# Mutations in a minibinder designed against a WapI family immunity protein

The target was a WapI family immunity protein from Hyphomicrobiales.

Target sequence: MDKRPPKADEPDILLAGLSLWAMSREFPDSDDYWDGNWINILARVDASGARIEVQGPYVRSDELGVFHDQLATLYRDLRGSAELKCIEPALRAKVTCGLLGQIEVIVDITPDHLFQSHHFVFTVDQSCLVVTLAGCRRVLQLFPVKNAPDRPTE

Starting binder sequence: MRIAFVKVRFTYEDGTEIDVVIPIISDGLTPDEVRILASKYGYQEMRARGIDVPEGVKVKATILVEV

Predicted starting complex, target first:
Amino acid sequence: MDKRPPKADEPDILLAGLSLWAMSREFPDSDDYWDGNWINILARVDASGARIEVQGPYVRSDELGVFHDQLATLYRDLRGSAELKCIEPALRAKVTCGLLGQIEVIVDITPDHLFQSHHFVFTVDQSCLVVTLAGCRRVLQLFPVKNAPDRPTE
Amino acid sequence: MRIAFVKVRFTYEDGTEIDVVIPIISDGLTPDEVRILASKYGYQEMRARGIDVPEGVKVKATILVEV
């Protein structure tokens, strides 16, 4: 019986120096929106002279969905921003497209937000976002948002 | 730094109630987000205590105080 989390060579989501593996639902038997959408992830940032890794139920399917939709709009319009804004402080990412079409990626990652702060800045081109968007879609297919609250047609 | 103390109540079908109090760093979070986090940590605390939380147990998070 394998008690170790699976670790693939390719991340499920690649965003500049950030690699993310979506491994399981934290509470797979819950269909409740509040408890059923936590995803166990492994996230790692690789940058010059640094590697920071966190593992735990730190991202929600709905948070990833919002990020994907914002990033798709940014990709299409070549302006604006997209943010992976998580309730848990372990991981946050923001993608911004500037006036000249430059794309900046900011990643904040910490295994202990009381005692550590790790902030990374990357520059990427538009083609890198295609890979990121595809990864987000794959994860959302594996871990769709459960019981999302009713809302107007979007 | 603000800390919310949240009571997470597990109510079993037989009427048994188990309460766990969870501290949450609440800076930048709405009350709903604080309750969502506290529920997750409450489930994890029950798991750590070896107390089963089967389907049908009702879970309610109530913010007691924020400091």
């Amino acid at each position: 019986m394998d008690k170790r989390p699976p670790k693939a060579d390719e991340p499920d989501i690649l965003l500049a120096g950030l690699s993310l593996w979506a491994m399981s639902r934290e509470f797979p038997d819950s269909d409740d929106y509040w408890d059923g959408n936590w995803i166990n992830i492994l996230a790692r940032v690789d940058a010059s002279g640094a590697r920071i890794e966190v593992q735990g139920p730190y991202v929600r399917s709905d948070e990833l969905g919002v990020f994907h939709d914002q990033l798709a709009t940014l990709y299409r319009d070549l302006r604006g921003s997209a943010e992976l804004k998580c309730i848990e402080p372990a991981l946050r990412a923001k993608v911004t497209c500037g006036l000249l079409g430059q794309i900046e990626v900011i990643v904040d990652i910490t295994p202990d937000h009381l005692f550590q702060s790790h902030h990374f800045v990357f520059t990427v081109d538009q083609s890198c976002l295609v890979v990121t968007l595809a990864g987000c879609r794959r994860v959302l297919q594996l871990f769709p948002v459960k019981n999302a609250p009713d809302r107007p047609t979007e | 730094m603000r800390i919310a103390f949240v009571k997470v109540r597990f109510t079993y079908e037989d009427g048994t109630e188990i309460d766990v109090v969870i501290p949450i760093i609440s800076d930048g979070l709405t009350p709903d987000e604080v309750r969502i986090l506290a529920s997750k940590y409450g489930y994890q605390e029950m798991r750590a205590r070896g107390i089963d939380v089967p389907e049908g147990v009702k879970v309610k998070a109530t913010i007691l105080v924020e400091v």

All structures and binding effects described here are computed estimates that only experiment could confirm.

## Leu37→His

Leu37, on the binder's helix, rested against target residues Trp38, Ile87 and Glu88. With histidine there, predicted affinity was much lower than for the starting design, which remained the running best. No reliable binding pose emerged. A rigid, polar ring probably fitted this largely hydrophobic patch poorly.

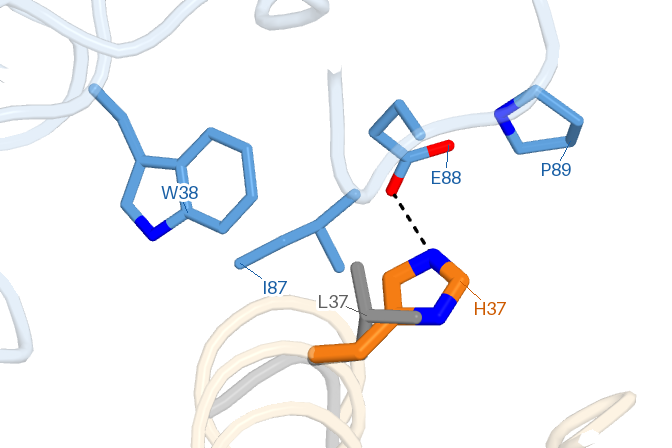
Leu37→His beside target Trp38, Ile87 and Glu88, with the old side chain in gray, the new one in orange and target residues in blue. In every panel, a dashed line is a polar contact in that particular model; the discussion ignores those that don't recur across predictions.

## Tyr41→Phe and Tyr43→Phe

Two helix tyrosines lost their hydroxyl groups. Tyr41 had hydrogen-bonded to the target's Glu88, and Tyr43 had lain against its Phe27 and Asp35. The variant was inferior by the score. Phe43 kept both neighbours, whereas Phe41 only grazed Glu88. The missing hydrogen bond is a plausible cause, although the mutations were not tested separately.

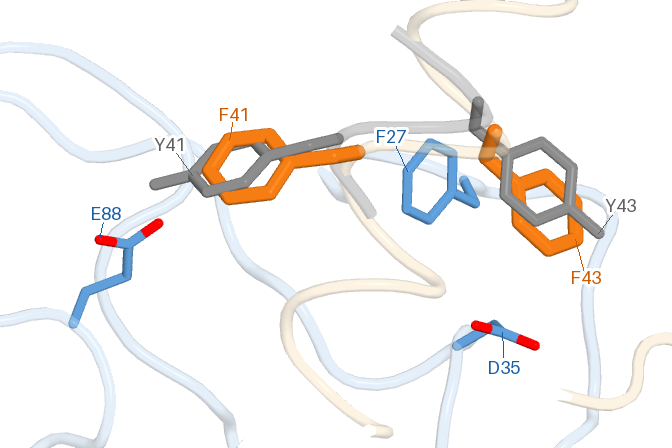
Tyr41→Phe and Tyr43→Phe with target Phe27, Asp35 and Glu88.

## Ile25→Tyr, Lys40→Trp and Arg47→Lys

Ile25, on a binder strand, touched target His113 and Leu114, while Arg47 formed a salt bridge with target Glu26. Lys40 lay against the target's Phe27, Trp38, Pro57 and Glu88, hydrogen-bonding to the Pro57 backbone and pairing with the Glu88 carboxylate. The combination was predicted to be severely damaging, and no dependable pose was found. Tryptophan could not have replaced the lysine's charge, but the other mutations may also have contributed.

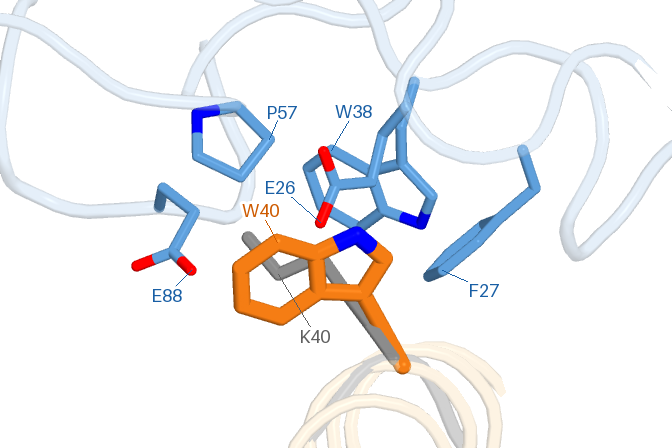
Lys40→Trp, overlaid on the earlier pose, among target Phe27, Trp38, Pro57 and Glu88.

## Glu33→Leu, Leu37→Tyr and Lys40→Tyr

This variant replaced Glu33, which touched target Ile87, along with Leu37 and Lys40, which both contacted target Trp38 and Glu88. Its predicted affinity was lower. The binder was modelled at a different site, where Tyr37 met target Leu14, Ala16 and Cys128 and hydrogen-bonded to the Ala16 backbone. Tyr40 lay against target Arg4 and Val131, and Leu33 made only glancing contacts. The move suggests that the new helix face no longer suited the original site.

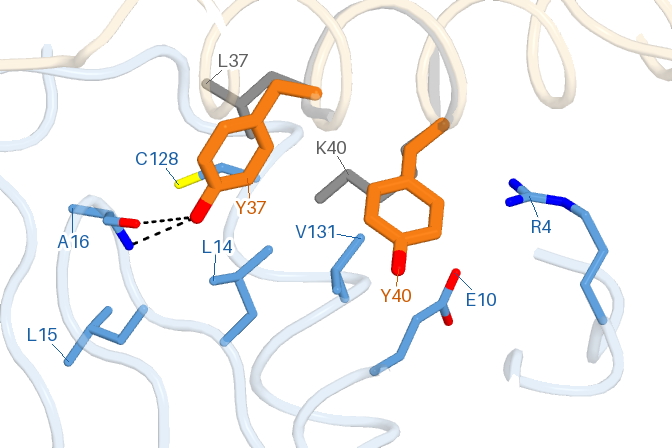
Leu37→Tyr and Lys40→Tyr near target Arg4, Leu14, Ala16, Cys128 and Val131, with the old binder overlaid on the new pose.

## Lys40→Ile

Here Lys40, with its bonds to the target's Pro57 backbone and Glu88, was mutated alone. The variant was far inferior by the score and lacked a credible pose. Lysine offers a hydrocarbon stem for aromatic neighbours and a charged tip for polar ones. The shorter, branched isoleucine offers only hydrocarbon, which was apparently insufficient.

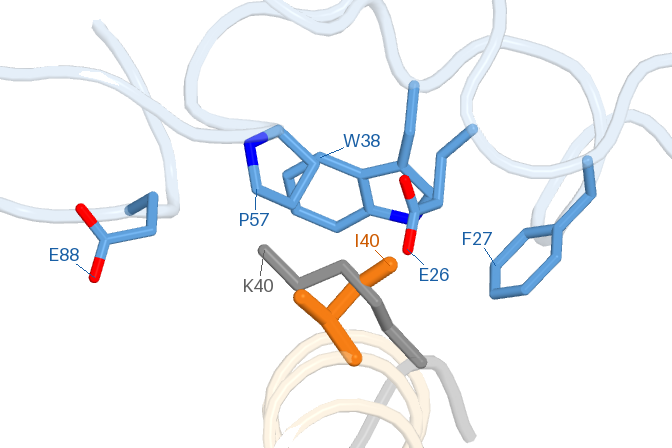
Lys40→Ile among target Phe27, Trp38, Pro57 and Glu88.

## Ile25→Met, Glu33→Asp and Leu37→Gln

Ile25 had contacted the target's His113 and Leu114, while Glu33 and Leu37 shared its Ile87. Predicted affinity was much lower, and the binder could not be placed with confidence. A shorter residue at 33 and a polar amide at 37 may have weakened packing around Ile87, though no single mutation can be blamed.

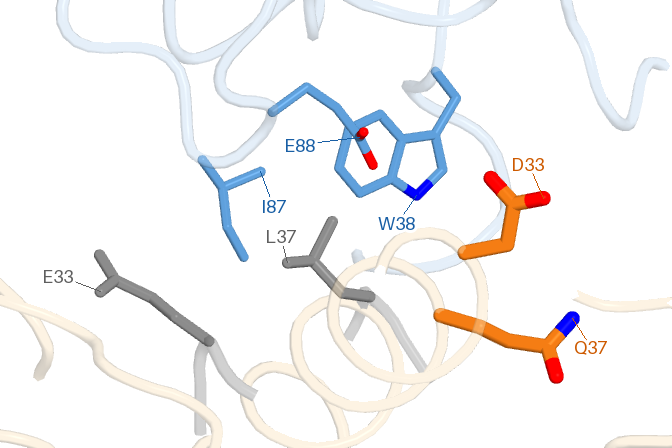
Glu33→Asp and Leu37→Gln beside target Trp38, Ile87 and Glu88.

## Tyr43→Arg

Tyr43 lay against target Phe27 and Asp35 without offering the aspartate a countercharge. Arginine proved far superior by the score, and this variant became the running best. Arg43 retained both contacts and added a salt bridge to Asp35. Binder Gln44 also gained contact with Phe27, and binder Arg47 a hydrogen bond to the target's Glu26 backbone. Arginine probably suited the site because it could pack against a ring while pairing with an acid.

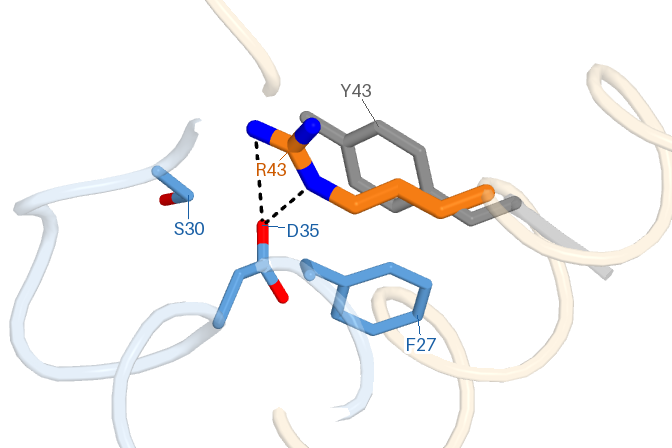
Tyr43→Arg with target Phe27, Ser30 and Asp35.

## Gln44→Ile

Gln44 hydrogen-bonded to target Glu26 and touched target Phe27. Isoleucine was predicted to be tolerated, with no clear gain, so glutamine stayed. Ile44 kept the Phe27 contact but lost the hydrogen bond, while binder Tyr41 gained packing against target Glu88. The bond seemed dispensable, or else the extra packing compensated.

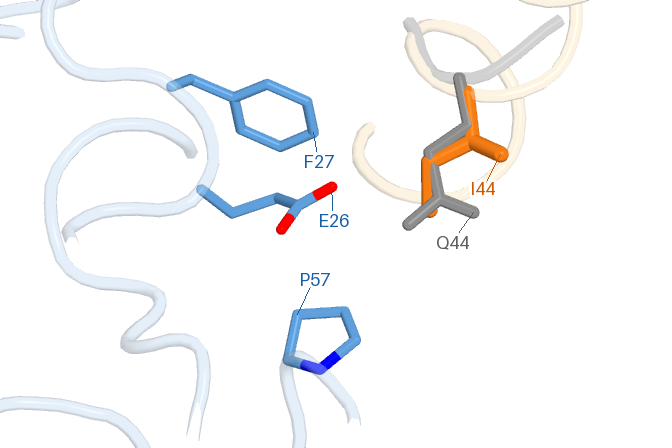
Gln44→Ile near target Glu26, Phe27 and Pro57.

## Glu33→Lys, Leu37→Ala and Arg43→Val

Glu33 and Leu37 both met target Ile87, and Arg43 paired with target Asp35. Replacing all three was predicted to be highly damaging, leaving no trustworthy pose. Alanine offered little to pack with and valine could form no salt bridge, so two separate anchors had probably been weakened together.

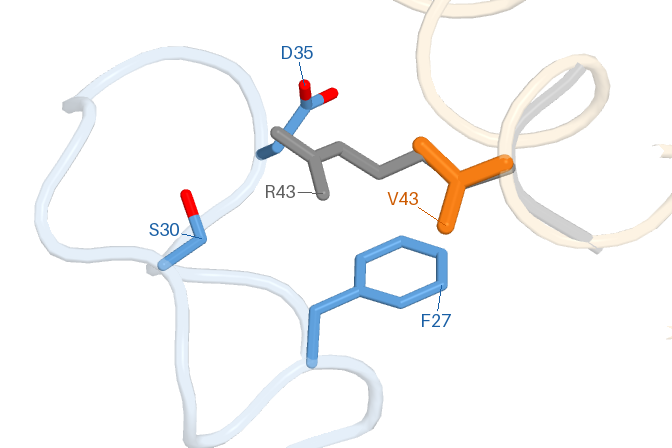
Arg43→Val, overlaid on the earlier pose, near target Phe27, Ser30 and Asp35.

## Leu37→Arg, Ser39→Arg and Thr62→Gln

Leu37 sat against target Trp38, Ile87 and Glu88, Ser39 hydrogen-bonded to target Asp35, and Thr62 had no lasting target contact. Predicted affinity was higher, and all three mutations entered the running best. Arg37 gave up Trp38 but kept Ile87 and formed a salt bridge with Glu88, against which binder Tyr41 now packed. Arg39 bridged the target's Asp32 and Asp35 and lay against its Trp34, while Gln62 stayed clear of the interface. Better charge pairing with the acidic loops is a likely explanation, but each mutation's share is unknown.

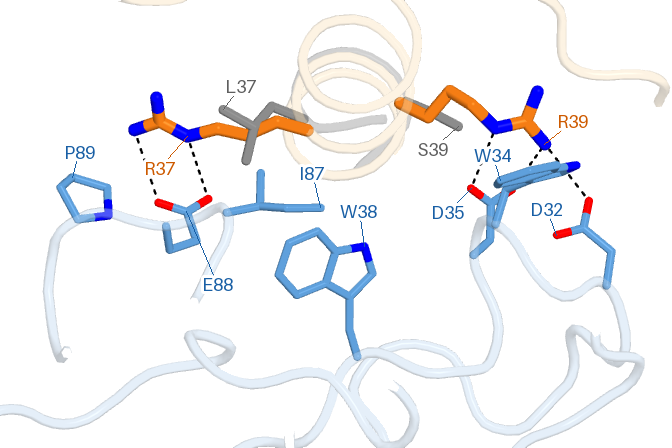
Leu37→Arg and Ser39→Arg with target Asp32, Trp34, Asp35, Trp38, Ile87 and Glu88.

## Arg37→Lys, Lys40→Ser and Arg43→Lys

Arg37 and Lys40 both formed salt bridges with target Glu88, and Arg43 formed one with target Asp35. The variant was markedly inferior by the score. Both new lysines kept their salt bridges, and Lys43 added a hydrogen bond to target Ser30. Ser40, however, lost the target's Pro57 and Glu88, and binder Gln44 lost its bond to target Glu26. Shortening residue 40 was the likeliest cause, in keeping with the isoleucine result.

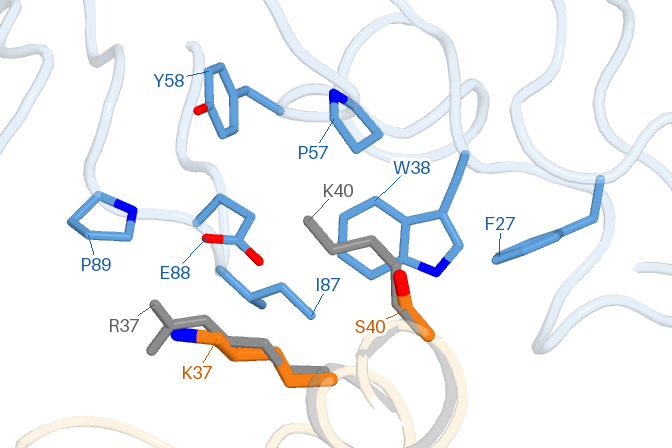
Arg37→Lys and Lys40→Ser among target Phe27, Trp38, Pro57, Ile87 and Glu88.

## Arg37→His and Arg47→Trp

Arg37 paired with target Glu88, while Arg47 held target Glu26 by both side chain and backbone. With both replaced, predicted affinity was far lower. His37 made a hydrogen bond to Glu88 in place of the salt bridge, Trp47 found no stable partner, and binder Tyr41 no longer packed against Glu88. Losing two charge pairs at once probably accounted for the drop.

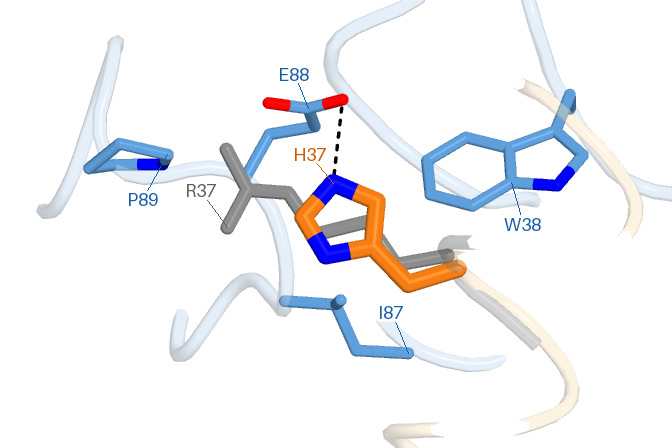
Arg37→His beside target Trp38, Ile87 and Glu88.

## Arg39→Trp and Lys40→Gln

These adjacent residues engaged different target acids, Asp32 and Asp35 for Arg39 and Glu88 for Lys40. The pair of mutations was predicted to be strongly damaging, and no convincing pose resulted. Glutamine can donate hydrogen bonds, but neither replacement carries the positive charge that these sites appeared to favor.

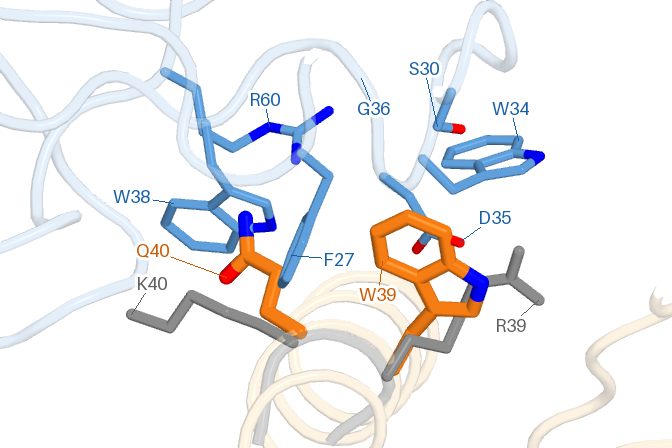
Arg39→Trp and Lys40→Gln, overlaid on the earlier pose, near target Phe27, Trp34, Asp35 and Trp38.

## Arg43→Trp

Arg43 combined contact with target Phe27 and a salt bridge to target Asp35. Tryptophan was inferior by the score. It touched both residues and hydrogen-bonded to Asp35, but the salt bridge disappeared, as did binder Arg39's packing against that aspartate. Together with the tyrosine comparison, this suggested that charge mattered more here than aromatic surface.

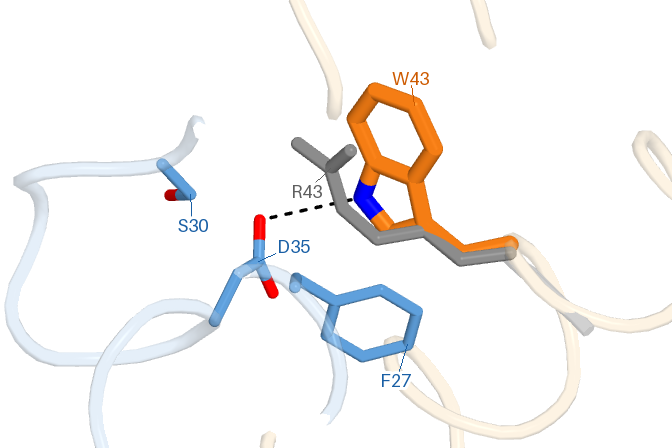
Arg43→Trp with target Phe27, Ser30 and Asp35.

## Ile22→Lys

Ile22, on the binder's second strand, had no persistent contact with the target. Predicted affinity was essentially unchanged with lysine, and the mutation was not kept. Lys22 also found no partner, suggesting that positive charge needed a nearby acid to help.

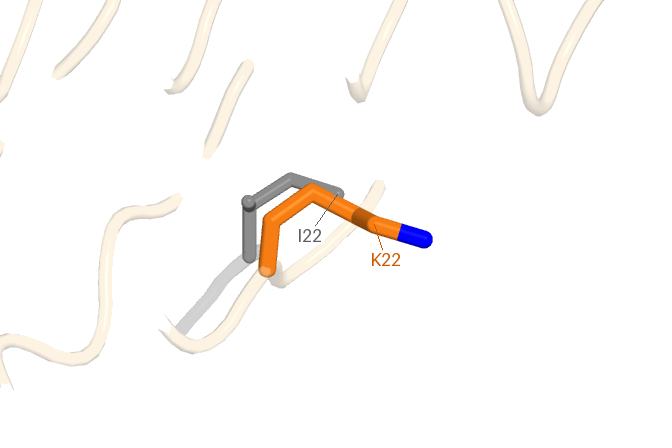
Ile22→Lys, with no target residue close enough to show.

## Val65→Lys

Val65, on the binder's third strand, likewise lay outside the interface. Lysine was predicted to be tolerated without benefit, and the running best stood. The new side chain did not engage the target, which probably explains the neutral result.

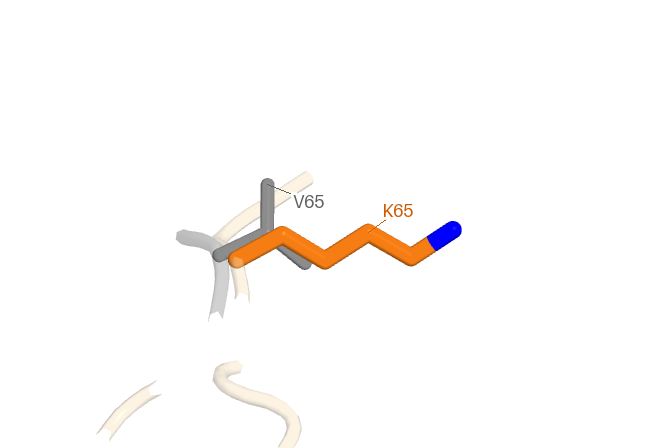
Val65→Lys, with no target residue within drawing range.

## Arg37→Leu and Glu55→Lys

Arg37 touched target Ile87 and paired with target Glu88, while Glu55, in a binder loop, lay near the like charge of target Asp31. The variant was predicted to be advantageous and became the running best. Leu37 gave up the salt bridge but regained target Trp38, and binder Tyr41 lost its packing against Glu88. Lys55 formed a salt bridge with Asp31 and touched target Asp29. Turning repulsion into attraction plausibly helped, though the restored leucine packing may have done so too.

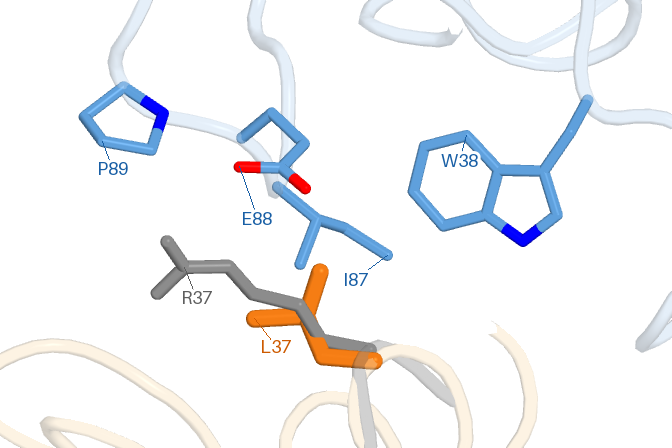
Arg37→Leu beside target Trp38, Ile87 and Glu88.

## Thr11→Arg and Gln44→Met

Thr11 had no regular target contact, whereas Gln44 engaged target Glu26 and Phe27. The variant was about level by the score and was not carried forward. Arg11 stayed out of the interface, and Met44 exchanged the glutamine's contacts for target Pro57. Binder Tyr41 regained packing against target Glu88, while binder Lys55 lost target Asp29. Position 44 again appeared permissive.

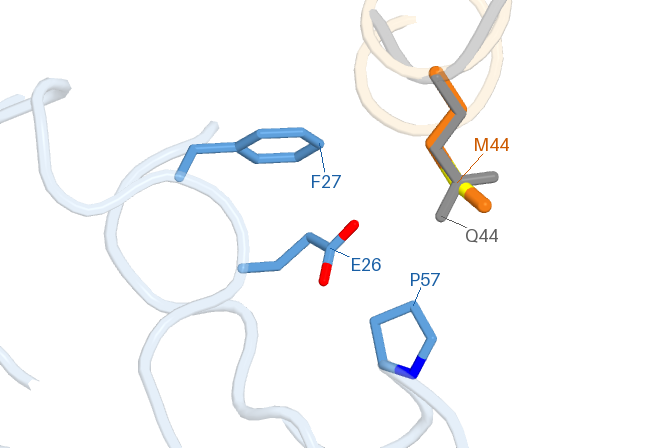
Gln44→Met near target Glu26, Phe27 and Pro57.

## Arg39→Val and Lys55→Glu

Arg39 bridged target Asp32 and Asp35, and Lys55 paired with target Asp31. Predicted affinity was lower for this variant, so neither mutation was kept. Val39 scarcely reached Asp35, and Glu55 made only a hydrogen bond to the Asp31 backbone. The loss of salt bridges along this acidic loop was the probable reason.

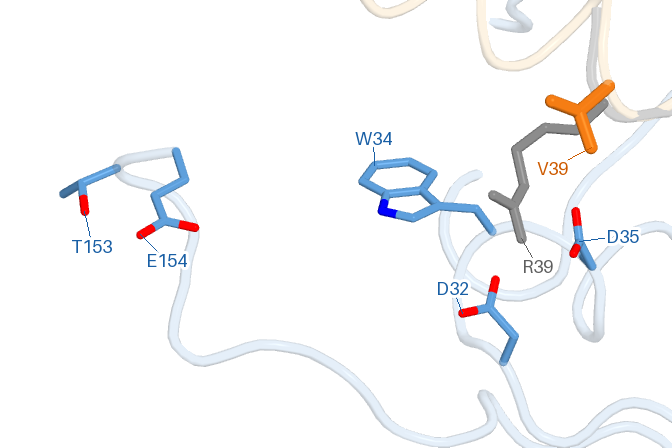
Arg39→Val near target Asp32, Trp34 and Asp35.

## What the predictions favor against this target

The best design overall carried Ser39→Arg, Tyr43→Arg, Glu55→Lys and Thr62→Gln, with leucine restored at position 37. It was far superior to the starting design by the score, and its interface was modelled with confidence.

Final binder sequence: MRIAFVKVRFTYEDGTEIDVVIPIISDGLTPDEVRILARKYGRQEMRARGIDVPKGVKVKAQILVEV

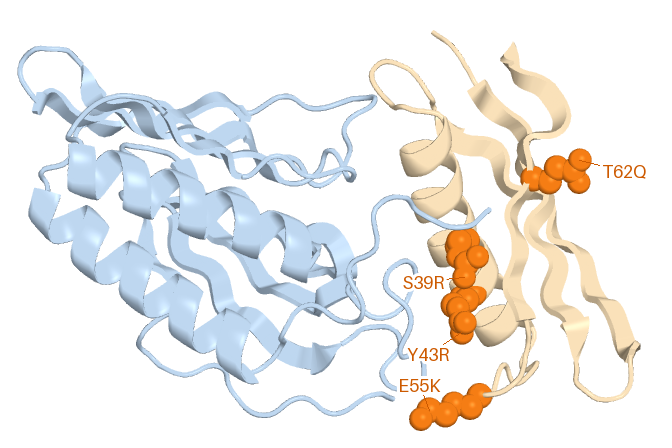
The final complex, with the target in pale blue, the binder in pale orange and the side chains that differ from the start as orange spheres.

The predictions favor a binder helix that presents long, positively charged side chains to the target's acids and neighbouring aromatic rings. The clearest evidence is for Lys40, which reaches past target Phe27 and Trp38 to the Pro57 backbone and Glu88, and for Arg43, which contacts target Phe27 and Asp35. Support from combined mutations extends to Arg39 at target Asp32 and Asp35, Arg47 at target Glu26, and Lys55 at target Asp31.

Beside these charges, binder Leu37 and the unvaried Ile36 cover the target's Trp38 and Ile87, and a hydroxyl on binder residue 41 appears useful for target Glu88. Arginine was also accommodated at position 37, while position 44 accepted polar or hydrophobic residues.

The predictions argue against replacing Lys40, placing histidine at 37, or trading the interface arginines for neutral side chains. An acid facing target Asp31 also looks unfavorable, and positive charge added away from the interface brought no predicted benefit.